Scientist: The target is Immunity protein 8 from Eubacteriales: MEDIFYLSTKKINVKDINKIAEKVNVKSTFIPKTLDVLEIEYCDGITASWFNMSLCEFQEPEDEKFLNDNKIEAVFCISHHPRNLKIIMPHIKNVLKEYGGWIGNDNEKFQPWFNLENIESFEYQI

The starting binder is a nanobody: QVQLVESGGGSVQAGGSLRLSCAASGTTSSIEIMGWFRQAPGKEREGVAALRIAKGRSYYADSVKGRFTVSLDNAKNTVYLQMNSLKPEDTALYYCAADNDDSLSFFLGAGIDYWGQGTQVTVSA

Co-folded model of the target and the binder:
């Protein structure tokens, strides 16, 4: 499993991400009662989880400063199998179309960032 | 090759506090994420808190946010769960868990490499 991040300046919850998943006709979705997560089966055996991260759970001062400086209001951690990312990408692109924002990596300051305009550069790396 | 030993469980009145400890031993350098799960009688085991070791980032179940804090002592290879404002609903067997994959899918509880034996927490009304 690997993690990538969706970052947005808009206040977004798991139900908003689920609404976009419905538009791209994923096989099934599930929102557990005990976790702030959207679990998705995109097609047979191809799954990912979108964890809505509380901004107060970022304990590192550098992360808090980064999020505040960039006016980030939502961070989703997308946990996926690396080989499945191409199948997930249509959902990601539609989220970027609806709410703007970026896909970031599991690195310092989530770098590198990709928005809707340059997301194809990210796709070539997978 | 990794052993996890929990301690610090016990009985407390509602509104009280407990601190759980989980000491890791063996080949601990491969561990990327550690956390806590709980299972109440007749219920499914659920994720409570997790800490990504290299990033120092923590995650919590909605039911414990603001009351529980997960932390790590690198020198002792020990993860802690500070539990404040305890409620009778927090009564459960608490398990320490650790995994070599650095992913939040850990919180779903599937495919986890290492589990402790559990420590009982009981909260009286």
């Amino acid at each position: 499993m690997e993690d990538i991040f969706y970052l947005s300046t808009k206040k977004i919850n798991v139900k908003d991400i689920n609404k976009i998943a419905e538009k791209v006709n994923v096989k099934s979705t599930f929102i557990p009662k005990t976790l702030d997560v959207l679990e998705i089966e995109y097609c047979d055996g191809i799954t990912a989880s979108w964890f809505n991260m509380s901004l107060c759970e970022f304990q590192e001062p550098e992360d808090e400063k980064f999020l505040n400086d960039n006016k980030i209001e939502a961070v989703f951690c997308i946990s996926h199998h690396p080989r499945n990312l191409k199948i997930i990408m249509p959902h990601i692109k539609n989220v970027l179309k609806e709410y703007g924002g970026w896909i970031g990596n599991d690195n310092e300051k989530f770098q590198p960032w990709f928005n809707l305009e340059n997301i194809e550069s990210f796709e070539y790396q997978i | 090759q990794v052993q996890l030993v929990e301690s610090g469980g016990g009985s407390v009145q509602a509104g009280g506090s407990l601190r759980l400890s989980c000491a890791a031993s063996g080949t601990t350098s491969s561990i990327e994420i550690m956390g806590w799960f709980r299972q109440a009688p007749g219920k499914e085991r659920e994720g409570v808190a997790a800490l990504r070791i290299a990033k120092g980032r923590s995650y919590y179940a909605d039911s414990v946010k603001g009351r529980f804090t997960v932390s790590l002592d690198n020198a002792k290879n020990t993860v802690y769960l500070q539990m404040n404002s305890l409620k009778p609903e927090d009564t459960a067997l608490y398990y320490c868990a650790a995994d070599n994959d650095d992913s939040l899918s850990f919180f779903l509880g599937a495919g986890i490499d290492y589990w402790g034996q559990g420590t009982q927490v009981t909260v009286s009304a």

Numbering runs sequentially along each chain. What is the site?

Colleague: The binder's CDR3 lies against target M1, D3, L35, F51 and C77, while CDR2 reaches the acidic D3, D63 and D106. Every structure and outcome here is a computed prediction, not a measurement.

Scientist: The first step is S103H, in CDR3. The serine touches target M1 and hydrogen-bonds to D3. Is the predicted complex more or less stable?

Colleague: Less stable. No reliable pose emerges, so the cause is uncertain.

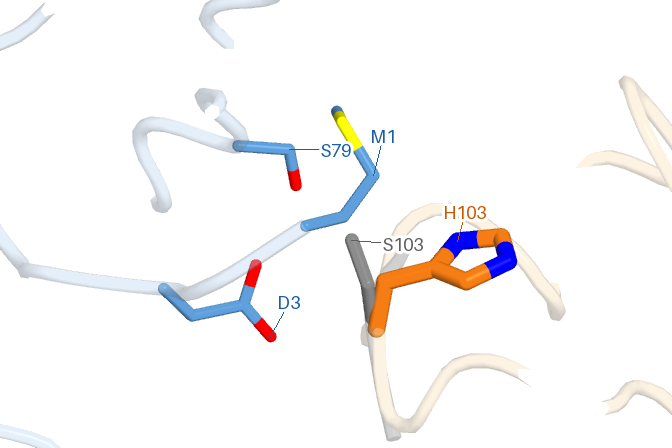
S103H beside target M1, D3 and S79, with the old side chain gray, the new one orange and target residues blue. In every panel, a dashed line is a polar contact in that particular model; the description keeps to bonds found in a majority of the models.

Scientist: F107L changes a CDR3 ring resting on target L35 and F51. Is predicted binding better?

Colleague: Better, yes, and this becomes the working design. Leucine only grazes those residues, so the contacts don't explain the gain.

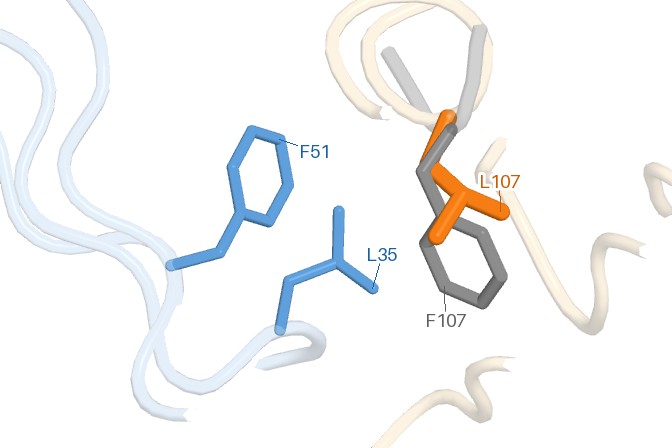
F107L with target L35 and F51.

Scientist: S105 touches target M1, and its backbone bonds to S79. Is S105M predicted to be better, worse or the same?

Colleague: Worse. Methionine lies against target M1, S49 and S79, but binder S103 loses M1. A longer side chain may crowd the loop.

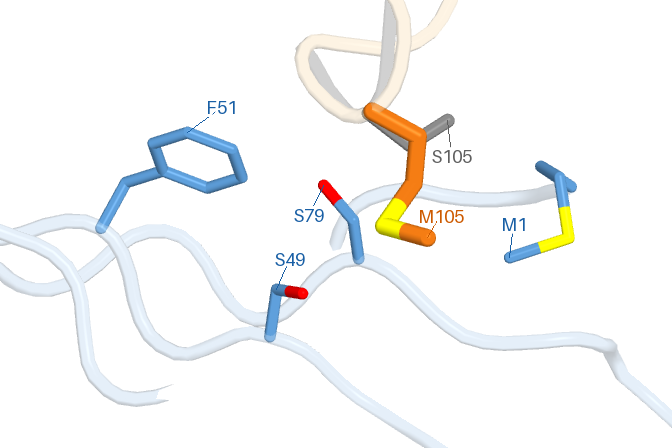
S105M with target M1, S49, F51 and S79.

Scientist: In the working design, S103 touches target M1 and bonds to both D3 and S79. Is S103H bad news here?

Colleague: Yes, predicted binding is far worse. Histidine keeps M1 but loses both hydrogen bonds, which probably depend on serine's small hydroxyl.

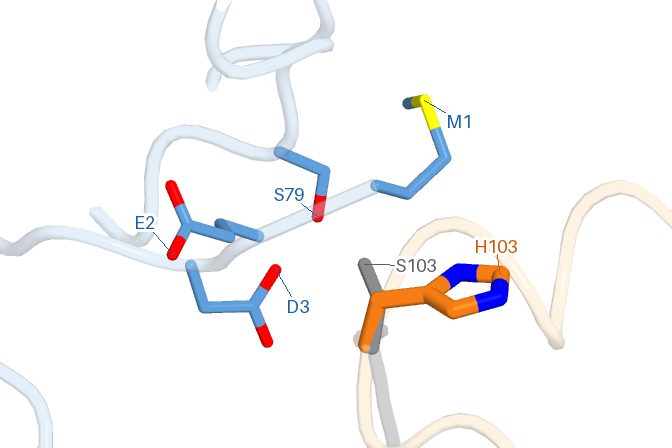
S103H with target M1, E2, D3 and S79.

Scientist: In CDR2, R57 pairs with target D63, while Y59 bonds to the D36 backbone and touches F51 and M53. What does R57N/Y59T do to modelled stability?

Colleague: It falls sharply. Both shorter residues merely brush target E57. Losing the salt bridge and the ring's packing could each hurt, and their effects can't be separated.

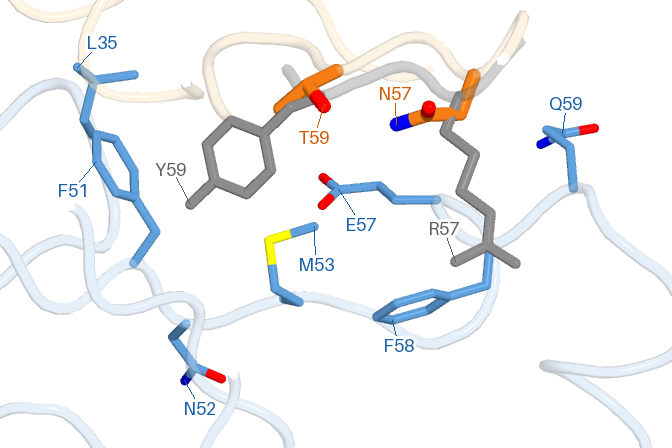
R57N/Y59T with target F51, M53, E57 and nearby residues.

Scientist: L104 sits against target F51 and C77, its backbone bonded to D3. Does L104Y improve predicted binding?

Colleague: No, it's much worse. Tyrosine keeps those contacts and adds target M53, but binder S103 loses M1. Perhaps the ring is too bulky for this hydrophobic patch.

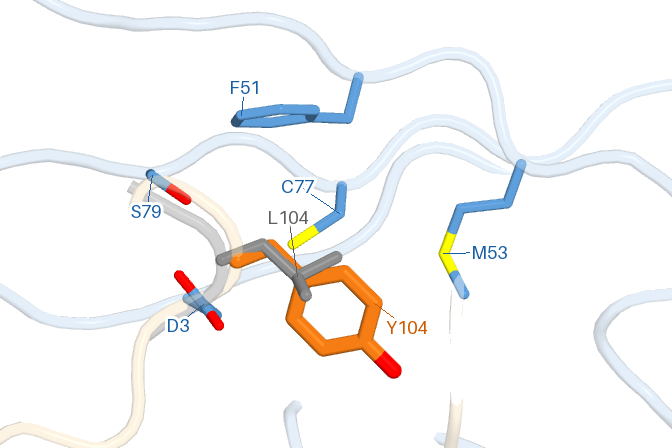
L104Y with target D3, F51, M53 and C77.

Scientist: S105R replaces the serine beside target M1 and S79. How does its prediction compare with the working design's?

Colleague: Far worse. Arginine gains a salt bridge to target E39 and a hydrogen bond to S49, but binder Y60 loses its backbone bond to target E57. As with methionine, size may outweigh the added contacts.

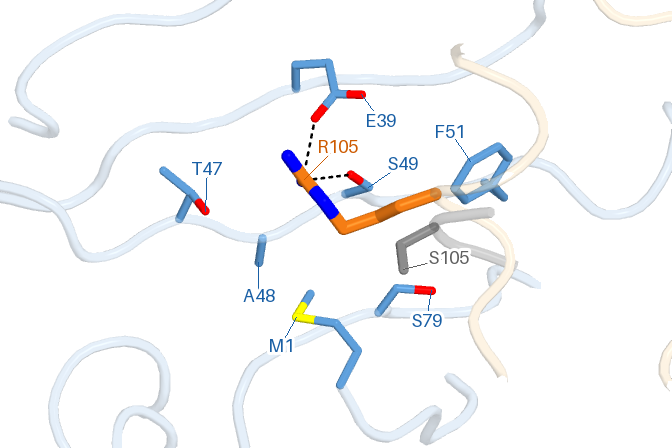
S105R with target M1, E39, S49 and S79.

Scientist: R52Y/S103F replaces CDR2's salt bridges to target D3 and D106, and the hydroxyl bonded to D3 and S79. Is that bad news?

Colleague: Yes, very bad in the prediction, with no trustworthy pose. Both side chains that bonded to D3 are gone, a plausible cause, though neither mutation can be singled out.

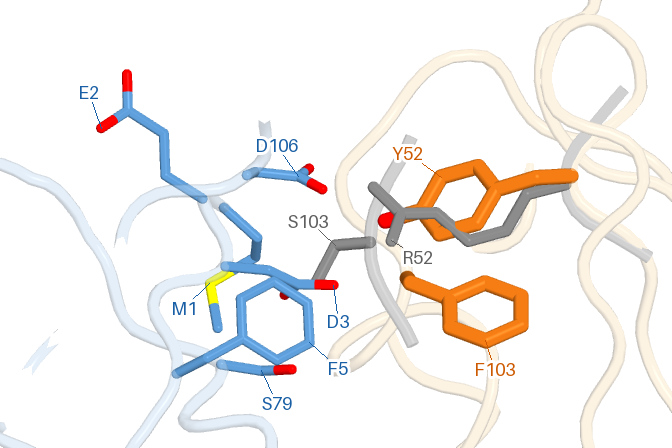
R52Y/S103F laid onto the earlier design's pose, with target D3, S79 and D106.

Scientist: S58I/S103H changes a CDR2 serine that hardly reaches target E57, plus the serine bonded to D3 and S79. More stable or less?

Colleague: Much less, as modelled. Isoleucine also just skims E57, and histidine again lacks both bonds. S103H alone fares similarly, so it could account for the drop.

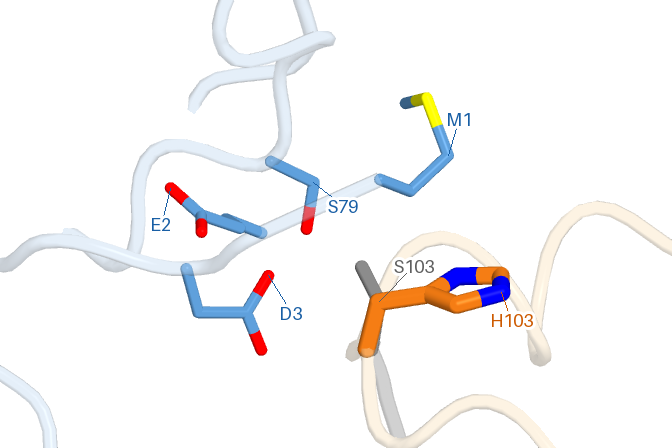
The S103H mutation with target M1, E2, D3 and S79.

Scientist: Is binding expected to improve with S103P, replacing that same contact with target M1, D3 and S79?

Colleague: No, it worsens. Proline touches target F51 in a shifted pose, where binder R52 loses target D106 and binder R57 picks it up. The missing hydroxyl may have held the loop in place.

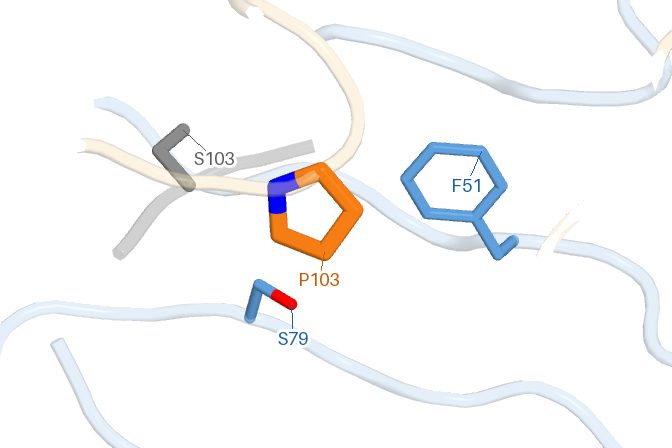
S103P with target F51 and S79, the old binder laid onto the new pose.

Scientist: And S103I, at that site by target D3 and S79: better, worse or the same?

Colleague: Far worse, by prediction. The pose shifts similarly, with isoleucine against target F51. Hydrophobic packing seems a poor substitute for serine's hydrogen bonds.

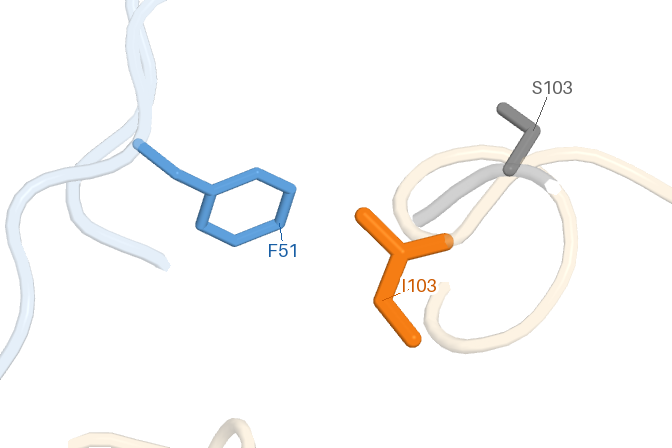
S103I with target F51, the old binder laid onto the new pose.

Scientist: L104Y/S105R changes the leucine on target F51 and C77 and the serine by M1 and S79. Does that spell trouble?

Colleague: Yes, predicted binding drops steeply, and the pose is unreliable. Each mutation is unfavorable alone, and together they may overfill the site.

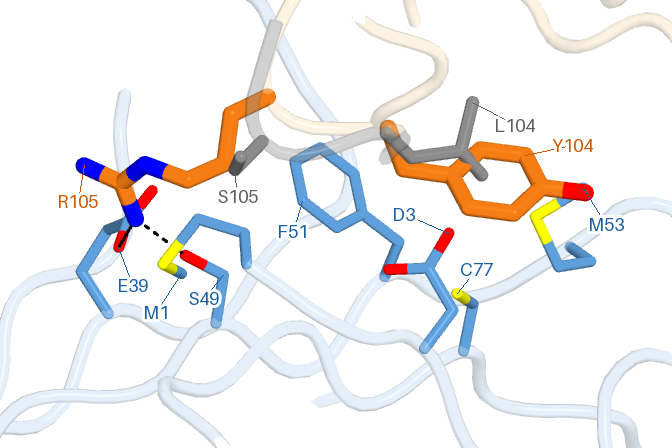
L104Y/S105R with target M1, D3, E39, F51 and C77.

Scientist: K55 in CDR2 forms a salt bridge with target D106, and S103 bonds to D3 and S79. Would K55R/S103P raise or lower stability?

Colleague: The prediction is lower. Arginine touches D106 without the bridge, proline scarcely meets S79, and the pose shifts. S103P alone behaves similarly, so K55R's effect is unclear.

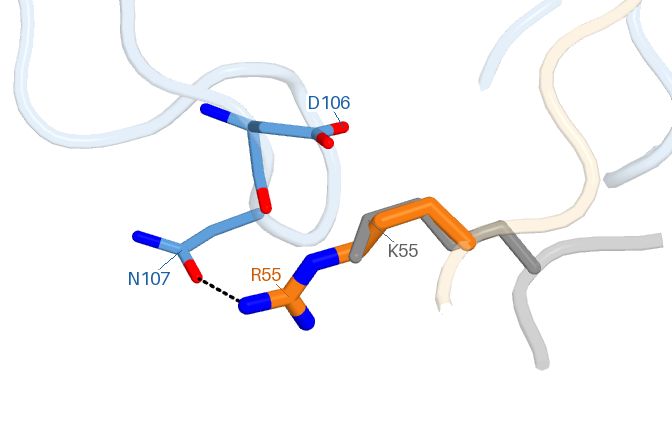
The K55R mutation with target D106 and N107.

Scientist: R52 bridges target D3 and D106. Is predicted binding better after R52K?

Colleague: Yes, and it joins F107L in the working design. Lysine keeps both bridges, and binder R57 gains bonds to target D106 and the N107 backbone, though binder Y60 loses its bond to target E57. A slimmer positive group may let its neighbors settle.

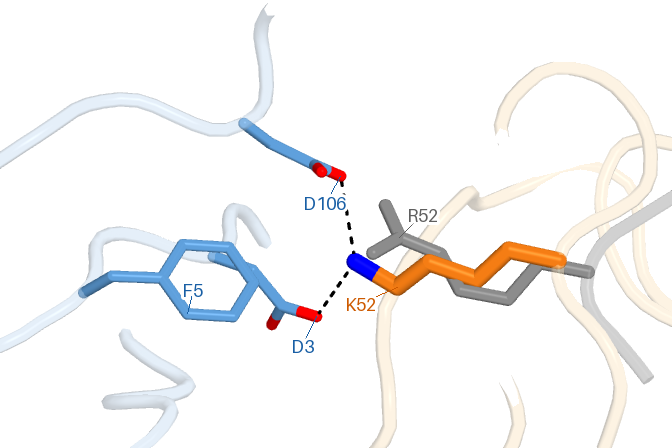
R52K with target D3, F5 and D106.

Scientist: Y59 now touches target F51 and bonds to the D36 backbone, while S105's backbone bonds to S79. How does Y59H/S105G compare?

Colleague: Better in the prediction, so both are kept. Histidine stays on F51 and hydrogen-bonds to target E57, and glycine retains the S79 bond. Binder G56 gains a backbone bond to target Q59, as do binder S58 and Y60 to target E57. Smaller residues may allow a closer fit, but neither mutation can take the credit alone.

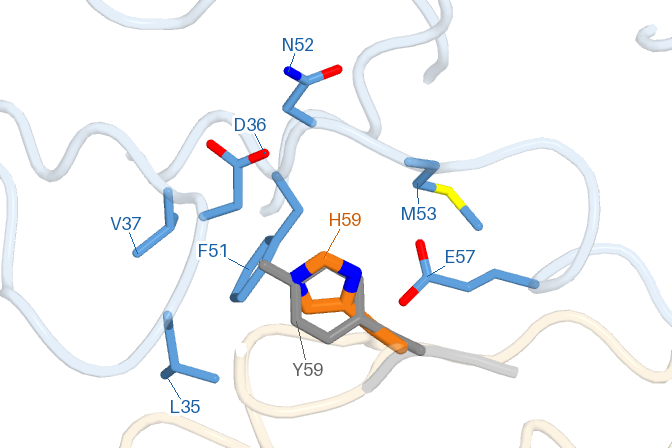
The Y59H mutation with target D36, F51, M53 and E57.

Scientist: Which design is best overall?

Colleague: R52K/Y59H/S105G/F107L, predicted to bind far better than the start, with a confidently modelled interface: QVQLVESGGGSVQAGGSLRLSCAASGTTSSIEIMGWFRQAPGKEREGVAALKIAKGRSHYADSVKGRFTVSLDNAKNTVYLQMNSLKPEDTALYYCAADNDDSLGFLLGAGIDYWGQGTQVTVSA

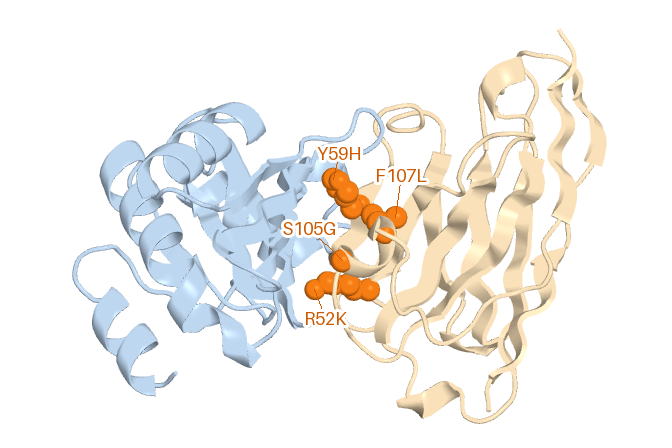
The final complex, target pale blue and binder pale orange, with side chains that differ from the start as orange spheres.

Scientist: So what does this target want?

Colleague: The predictions favor positive charges at binder positions 52, 55 and 57, facing target D3, D63 and D106, with lysine preferred to arginine at 52. They favor serine at 103, bonding to target D3 and S79, and leucines at 104, 107 and 108 along the hydrophobic surface around target L35, F51 and C77.

The best design also has a compact polar ring at 59, reaching target F51 and E57, and glycine at 105, though these appear only as a pair. The predictions argue against replacing S103, putting tyrosine at 104 or long side chains at 105, and trimming 57 and 59 together. At this site, extra contacts don't guarantee better predicted binding.